The surface this antibody Fv covers on a bacterial methylated-DNA--[protein]-cysteine S-methyltransferase is a patchwork of helices and loops, with hydrophobic side chains set among polar and charged ones. Every structure here is modelled, and whether a change helps or hurts binding is computed, with no measurement to confirm it.

Target: MSNFYKEVYKVTKKIPKGKISTYGRIAVILGKPRAARAVGYALHVSKDDTIPWQRVINSKGQISFKGDTVRYLLQKEILSSEGIEFDENNTVDLKKYGWP

Starting design: VH: QVQLVQSGAEVKKPGASVKVSCKASGYTFTNSLMNWVRQAPGQGLEWMGWINPYSGRTNYAQKVQGRVTMTADTSTSTAYMDLRSLRSDDTAVYYCARLNKGELAVTYLVWGQGTTVTVSS VL: DIVMTQTPLSLSVTPGQPASISCKSSQSLLQKNGSNALYWYLQKPGQPPQLLIYKASNRFSGVPDRFSGSGSGTDFTLKISRVEAEDVGIYYCMQDPLLRVTFGQGTKVEIK

The two are predicted to dock like this:
Amino acid sequence: MSNFYKEVYKVTKKIPKGKISTYGRIAVILGKPRAARAVGYALHVSKDDTIPWQRVINSKGQISFKGDTVRYLLQKEILSSEGIEFDENNTVDLKKYGWP
Amino acid sequence: QVQLVQSGAEVKKPGASVKVSCKASGYTFTNSLMNWVRQAPGQGLEWMGWINPYSGRTNYAQKVQGRVTMTADTSTSTAYMDLRSLRSDDTAVYYCARLNKGELAVTYLVWGQGTTVTVSS
Amino acid sequence: DIVMTQTPLSLSVTPGQPASISCKSSQSLLQKNGSNALYWYLQKPGQPPQLLIYKASNRFSGVPDRFSGSGSGTDFTLKISRVEAEDVGIYYCMQDPLLRVTFGQGTKVEIK
Repeated sequence: MSNFYKEVYKVTKKIPKGKISTYGRIAVILGKPRAARAVGYALHVSKDDTIPWQRVINSKGQISFKGDTVRYLLQKEILSSEGIEFDENNTVDLKKYGWP
Repeated sequence: QVQLVQSGAEVKKPGASVKVSCKASGYTFTNSLMNWVRQAPGQGLEWMGWINPYSGRTNYAQKVQGRVTMTADTSTSTAYMDLRSLRSDDTAVYYCARLNKGELAVTYLVWGQGTTVTVSS
Repeated sequence: DIVMTQTPLSLSVTPGQPASISCKSSQSLLQKNGSNALYWYLQKPGQPPQLLIYKASNRFSGVPDRFSGSGSGTDFTLKISRVEAEDVGIYYCMQDPLLRVTFGQGTKVEIK
């Protein structure tokens, strides 16, 4: 497991319940602002089941839908239960819920 | 190291209730859905529903709607399935099964060892 | 709910011979990204089910390459190229694209 992946997981674990971050924001925190896709991949392949993977979404404030309905619905259900509100366009207010 | 450890076997009479427990470890209990699936002797798998352990929101299979209550205790990381008004055809092995994304890049069920419930007069 | 229909319900196979199991869904399981929300599980005697195939055609970690899955939409097939003694058990197809799970009836595979 690469050092970059370990850093992604450490930052992601800091996101509190009821808050969210984005792939790009995590990349910026890690000093690699062009690595948003690599952040997404690191979370995708994680073997650590304690990582709050659901708390990372895209910069449009939407759950990244790559045509995987099960993952999309699961992430939305879990985030909604944590208090995240989605508008009629399935978009989250990044100013209200953003972390940091 | 995900583990789902279920309560022991139960023998019940028709009309009684049973409450099966499922203690989870090795993952964040509130980051997934807990499913319940049963299997009558010599029969196939039958999904009963799921619970979101954080919110308590549930989704039940139509066949058991009205007789089942699923709950969770986040302080003990334990899910419960309570089935009421038992009939002989409720005799089955009852499994808890965790659904999560983030393990091995796929969403799939990780199963407990099963709990045998026998309903007989 | 989506109904899953497996055929056959029972197979008796000479060791080393192939086996094929069909699974049909009452609604398409094809997702917009081209994947199918279809899984195959094996339940060995006395054990809970274990994952063999995810997204119709992908072998789960540690699953031998004699197992292969195929199909799309409503029609899916699990093939075992050379059945071995440890392959005995009940095979289930499963779907969950709306988080409401349904299983096929199961296919019992035995060695004759």

Numbering is sequential along each chain rather than by an antibody scheme. Binder residues are marked heavy-chain or light-chain, and all others belong to the target. The starting design is the first lead.

What follows from changing heavy-chain alanine 105 to glutamine, where the CDR-H3 alanine rests against the target's His44?

Prediction: The variant ranks about level, and the lead stays. Glutamine adds hydrogen bonds to the backbone of Leu43 and His44 and reaches Arg71, but these contacts bring no evident advantage.

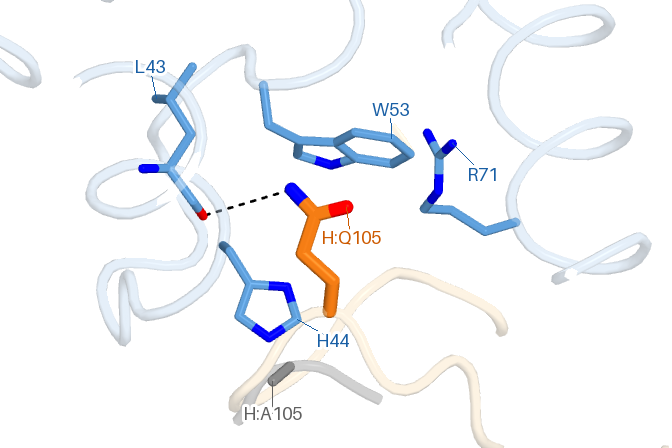
Heavy-chain alanine 105 (gray) to glutamine (orange), with target Leu43, His44, Trp53 and Arg71 (blue). Here and below, any dashes link polar atoms that lie close in one sampled model; only those that persist from model to model count as bonds in the text.

Heavy-chain Asn31, in CDR-H1, hydrogen-bonds to Gln54. What if it becomes phenylalanine?

Prediction: Predicted binding is improved, making this the current lead. The ring lies against Thr50, Ile51, Pro52, Gln54 and Arg55, while heavy-chain Tyr54 loses touch with Glu82. Broad packing over this loop probably outweighs the lost hydrogen bond.

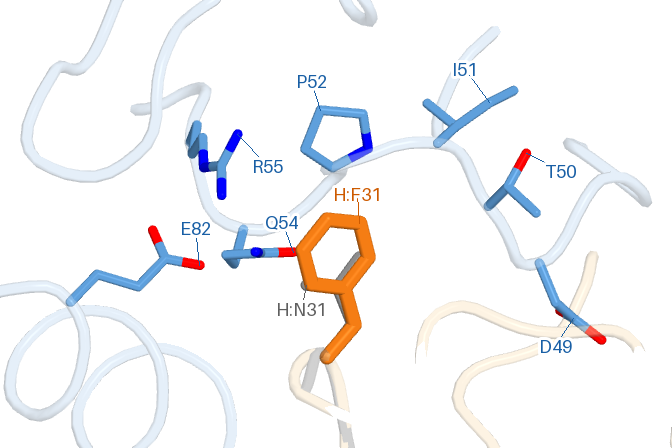
Heavy-chain asparagine 31 to phenylalanine, with target Thr50, Ile51, Pro52, Gln54 and Arg55.

How does a variant fare with heavy-chain leucine 33 to glycine, heavy-chain alanine 105 to glutamine and light-chain asparagine 33 to aspartate? The leucine contacts Leu74 and Glu77, the alanine His44, and the asparagine Lys66 and Gly67.

Prediction: It ranks far lower and is dropped. No reliable pose emerges. Since the glutamine was neutral alone, suspicion falls on glycine's lost packing or aspartate's charge near Asp68.

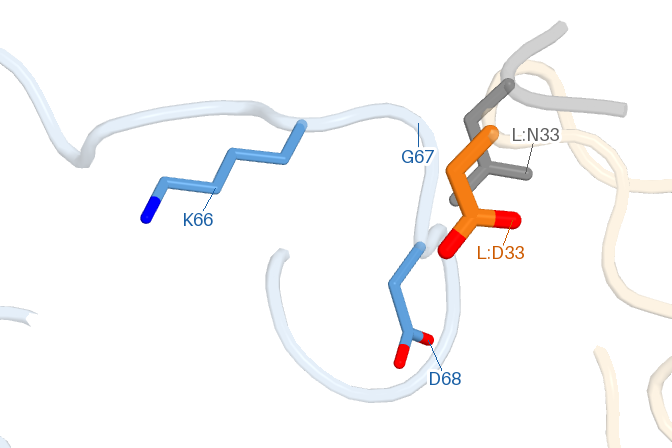
Light-chain asparagine 33 to aspartate, with target Lys66, Gly67 and Asp68.

What about heavy-chain leucine 104 to aspartate, where the leucine's backbone hydrogen-bonds to His44?

Prediction: Predicted binding is essentially unchanged, and the lead stands. Aspartate only grazes His44, suggesting that the bond contributes little.

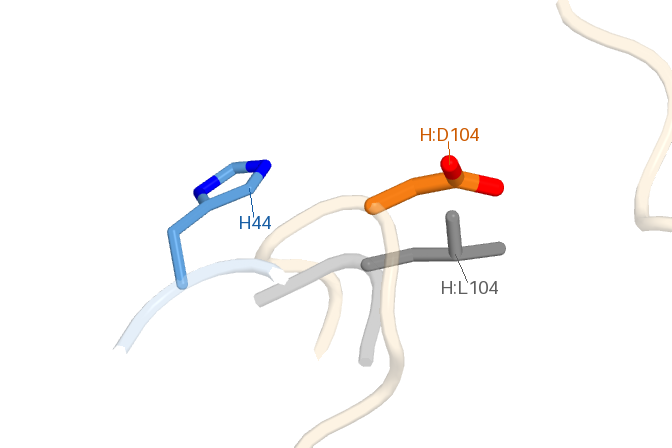
Heavy-chain leucine 104 to aspartate, with target His44.

What happens when the heavy chain takes phenylalanine 31 to tyrosine, arginine 98 to leucine and threonine 107 to valine? The phenylalanine covers the Pro52 loop, the arginine forms a salt bridge with Asp49, and the threonine touches Val70.

Prediction: The variant is far inferior by the score and is discarded. It cannot be placed confidently on the target. Losing the salt bridge is a plausible cause, though no substitution is isolated.

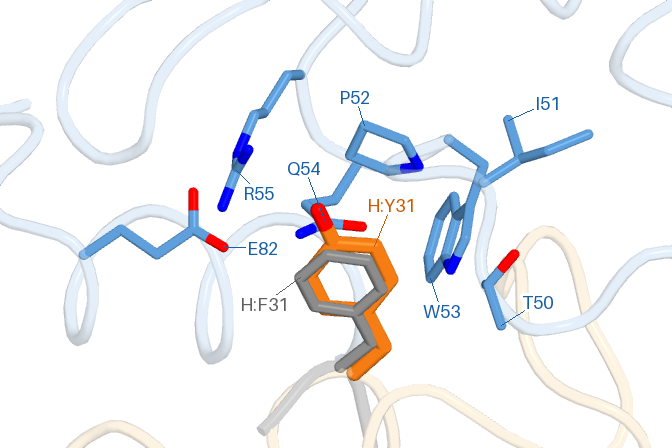
Heavy-chain phenylalanine 31 to tyrosine, overlaid on the lead's pose, with target Thr50 through Arg55.

Heavy-chain Tyr54, in CDR-H2, leans on Lys17 and Ser81. What does changing it to asparagine do?

Prediction: This substitution is predicted to improve binding greatly and joins the lead. Asparagine hydrogen-bonds to Lys17 and to the side chain and backbone of Ser81, although heavy-chain residues 104 and 105 let go of His44. A compact amide seems to suit this polar patch better than a bulky ring.

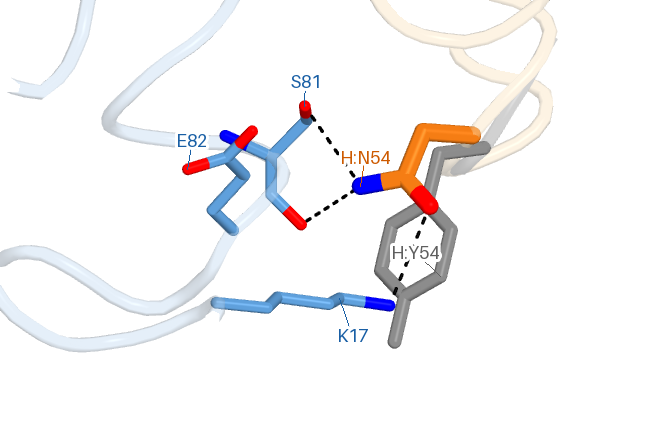
Heavy-chain tyrosine 54 to asparagine, with target Lys17, Ser81 and Glu82.

What comes of heavy-chain glycine 102 to asparagine, at a position that just brushes Ser46?

Prediction: The ranking hardly moves, so glycine stays. Asparagine merely skims His44, while heavy-chain Glu103 meets Val45 and heavy-chain Ala105 regains His44. The position appears peripheral.

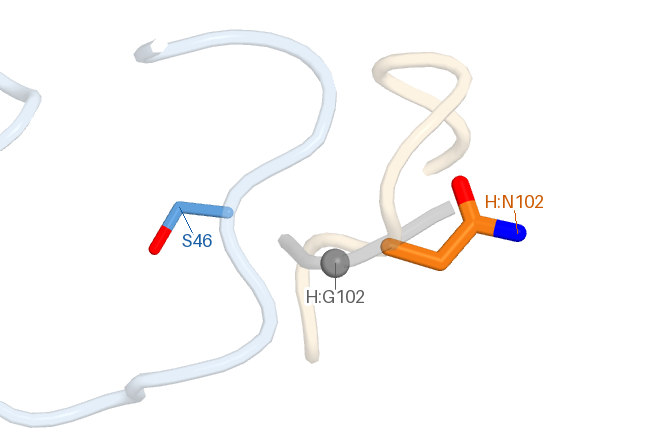
Heavy-chain glycine 102 to asparagine, with target Ser46.

Suppose the heavy chain changes tyrosine 27 to arginine, tryptophan 50 to asparagine and glycine 102 to threonine. With the tyrosine against Asp49, the tryptophan against Glu77 and the glycine near Ser46, what results?

Prediction: The set is expected to hurt considerably and is not kept. Neither ring's replacement holds a steady contact, and threonine scarcely reaches His44 and Ser46. Heavy-chain Thr28 trades its backbone hydrogen bond with Asp49 for packing. Lost aromatic surface is the likeliest explanation.

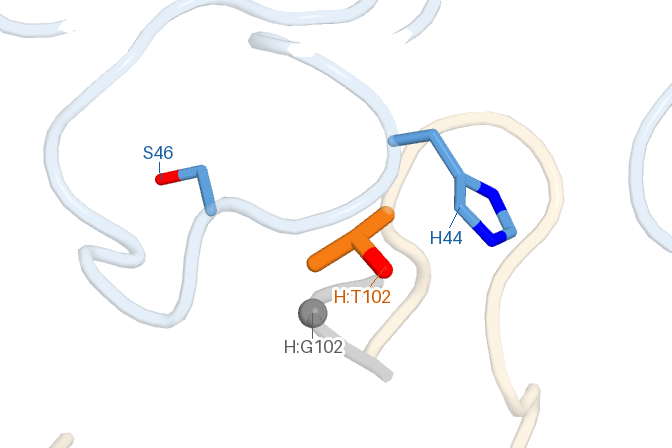
Heavy-chain glycine 102 to threonine, with the lead overlaid on the variant's pose, beside target His44 and Ser46.

How do heavy-chain phenylalanine 31 to leucine, heavy-chain lysine 101 to phenylalanine and light-chain glutamine 31 to leucine combine? The original phenylalanine spans the Pro52 loop, the lysine lies on Trp53, and the glutamine touches Asp68 and hydrogen-bonds to Thr69.

Prediction: Predicted binding is sharply reduced, and the lead holds. The new phenylalanine contacts Trp53, Arg71 and Leu74, but the heavy-chain leucine keeps only Pro52 and the light-chain leucine only Asp68. The added packing apparently cannot repay the lost loop coverage and hydrogen bonds.

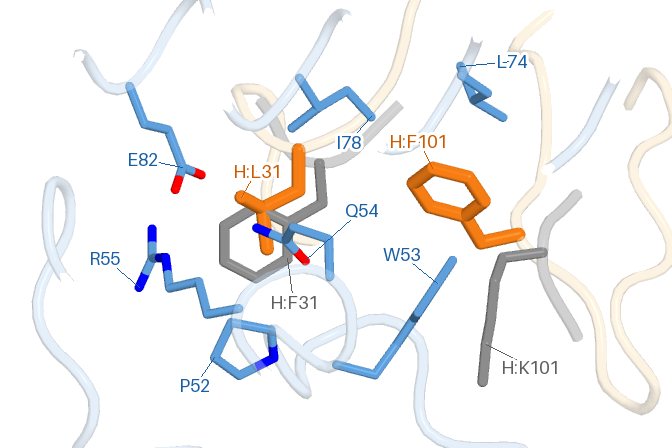
Heavy-chain phenylalanine 31 to leucine and lysine 101 to phenylalanine, with target Pro52, Trp53, Gln54 and Leu74.

What about heavy-chain tyrosine 27 to histidine, light-chain lysine 32 to aspartate and light-chain lysine 55 to valine? The old residues respectively touch Asp49, touch Phe65 and form a salt bridge with Asp68.

Prediction: The variant ranks lower and is set aside. Histidine and valine make no lasting contact, and aspartate only grazes Phe65 and Gly67. Removing positive charge near Asp68 may contribute, and a new salt bridge from heavy-chain Glu103 to Lys47 does not compensate.

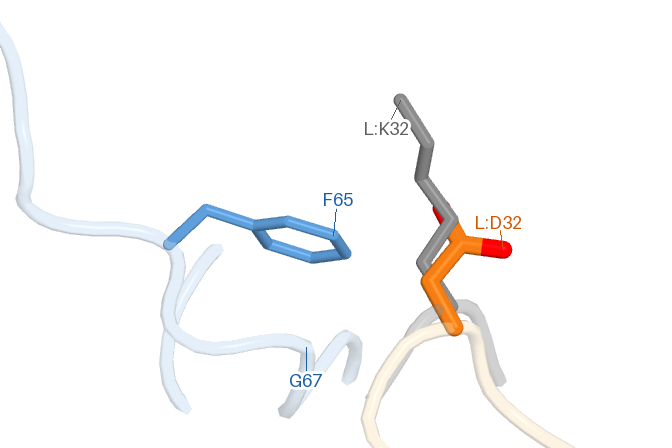
Light-chain lysine 32 to aspartate, with target Phe65 and Gly67.

What if the heavy chain takes leucine 33 to asparagine, asparagine 52 to aspartate and asparagine 54 to methionine? The leucine sits against Leu74, Glu77 and Ile78. Both asparagines hydrogen-bond to Ser81, the former also to Glu77 and the latter to Lys17.

Prediction: The combination is predicted to impair binding severely and is dropped. Without a dependable pose, the cause is uncertain, but aspartate could repel Glu77 and methionine cannot reproduce an amide's hydrogen bonds.

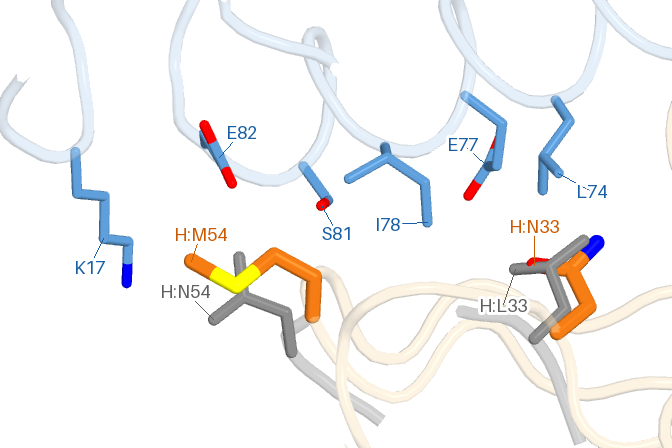
Heavy-chain asparagine 54 to methionine and leucine 33 to asparagine, overlaid on the lead's pose, with target Lys17, Leu74, Glu77 and Ser81.

Where do heavy-chain leucine 104 to asparagine, heavy-chain tyrosine 108 to isoleucine and light-chain asparagine 33 to lysine take the design? Neither heavy-chain residue now contacts the target steadily, while the light-chain asparagine touches Lys66 and Gly67 and hydrogen-bonds to the Lys66 backbone.

Prediction: The variant ranks higher and becomes the current lead. Lysine lies along Phe65 and Gly67, the new asparagine brushes His44, and isoleucine finds no steady partner. Heavy-chain Lys101 and Glu103 gain hydrogen bonds with His44, so the benefit may partly reflect a resettled CDR-H3.

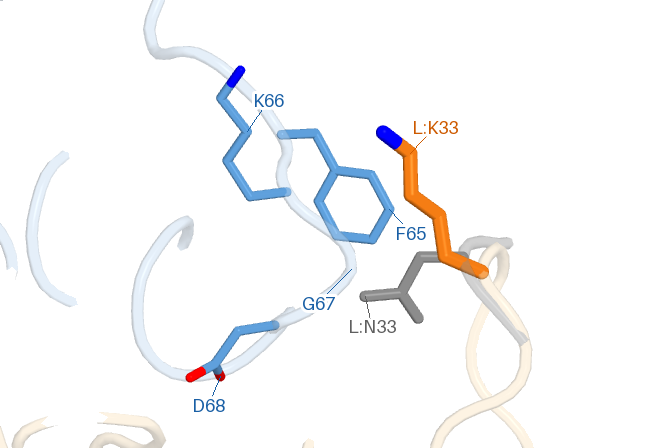
Light-chain asparagine 33 to lysine, with target Phe65 through Asp68.

What is the effect of heavy-chain phenylalanine 31 to asparagine, heavy-chain threonine 107 to leucine and light-chain proline 97 to leucine? The phenylalanine covers the Pro52 loop, the threonine now lacks stable contacts, and the proline skims Thr69, Val70 and Leu73.

Prediction: This variant is inferior by the score and is not retained. Asparagine engages only Gln54, and neither leucine adds contact. Reduced loop coverage probably matters, as may the loss of heavy-chain Lys101's hydrogen bonds to the backbone of Leu43 and His44.

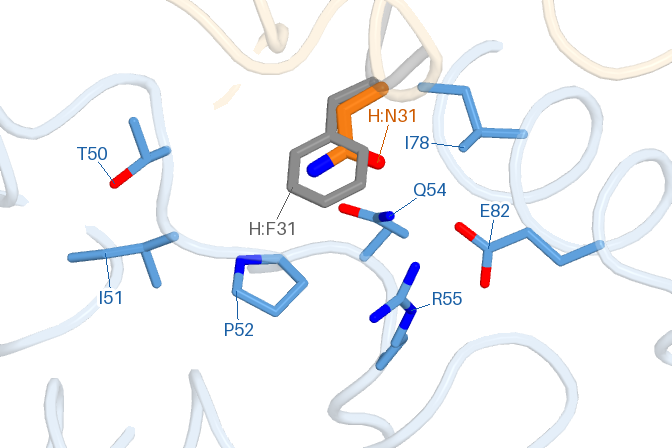
Heavy-chain phenylalanine 31 to asparagine, with target Thr50, Ile51, Pro52, Gln54 and Arg55.

And if heavy-chain phenylalanine 31 to asparagine, at that same loop, comes with heavy-chain asparagine 104 to glycine and light-chain aspartate 96 to methionine? The latter positions graze His44 and contact Val70, respectively.

Prediction: Predicted binding is about unchanged, and the lead remains. The ring's packing disappears, but glycine forms a backbone hydrogen bond with His44 and methionine keeps Val70. New hydrogen bonds from heavy-chain Asn100 to Asp49 and heavy-chain Lys101 to Ser46 may help offset the loss.

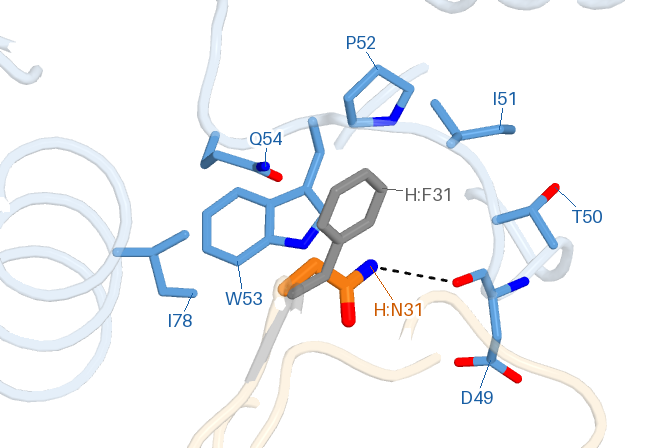
Heavy-chain phenylalanine 31 to asparagine, with target Asp49 through Gln54 and Ile78.

How does the design respond to heavy-chain leucine 109 to aspartate, light-chain lysine 33 to asparagine and light-chain proline 97 to leucine? The old leucine has no steady contact, the lysine rests on Phe65 and Gly67, and the proline skims Thr69, Val70 and Leu73.

Prediction: Together they are expected to help, and all are kept. Asparagine makes a backbone hydrogen bond with Gly67, while aspartate and the new leucine contact little or nothing. Elsewhere, heavy-chain Asn52 gains a hydrogen bond to the Glu77 backbone and heavy-chain Asn100 to Asp49. The effect may be indirect, and the contacts single out no cause.

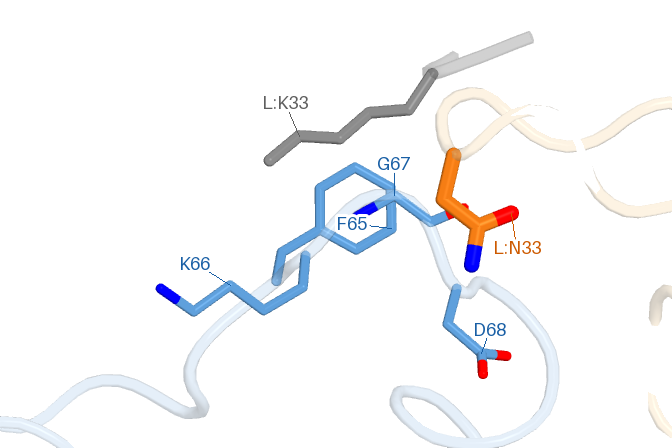
Light-chain lysine 33 to asparagine, with target Phe65 through Asp68.

This last variant is the best overall, ranking far above the start with a confidently modelled interface. It carries heavy-chain Phe31, Asn54, Asn104, Ile108 and Asp109, plus light-chain Leu97.

Final design: VH: QVQLVQSGAEVKKPGASVKVSCKASGYTFTFSLMNWVRQAPGQGLEWMGWINPNSGRTNYAQKVQGRVTMTADTSTSTAYMDLRSLRSDDTAVYYCARLNKGENAVTIDVWGQGTTVTVSS VL: DIVMTQTPLSLSVTPGQPASISCKSSQSLLQKNGSNALYWYLQKPGQPPQLLIYKASNRFSGVPDRFSGSGSGTDFTLKISRVEAEDVGIYYCMQDLLLRVTFGQGTKVEIK

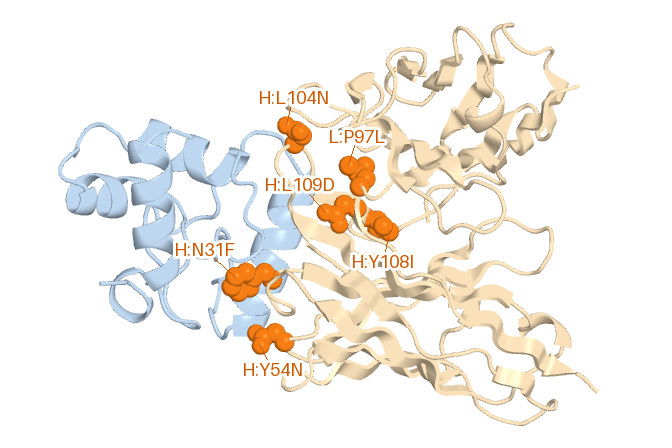
The final complex, with the target pale blue, the binder pale orange and side chains that differ from the start as orange spheres.

The predictions most clearly favor phenylalanine at heavy-chain 31 to cover the Pro52 loop, and a small amide at heavy-chain 54 to bond with Lys17 and Ser81. Less directly, they support hydrophobic heavy-chain Leu33 on Leu74, aromatic heavy-chain Tyr27 and Trp50 on Asp49 and Glu77, and amides at heavy-chain 52 and light-chain 31 near Glu77 and Thr69. They also favor positive heavy-chain Arg98 and light-chain Lys55 opposite Asp49 and Asp68, and the long, polar heavy-chain Lys101 beside His44 and Trp53.

Heavy-chain positions 104 and 105 appear tolerant. What the predictions disfavor are combinations that strip away ring packing, replace salt-bridging or hydrogen-bonding side chains with hydrophobic ones, or put negative charge near Asp68 or Glu77.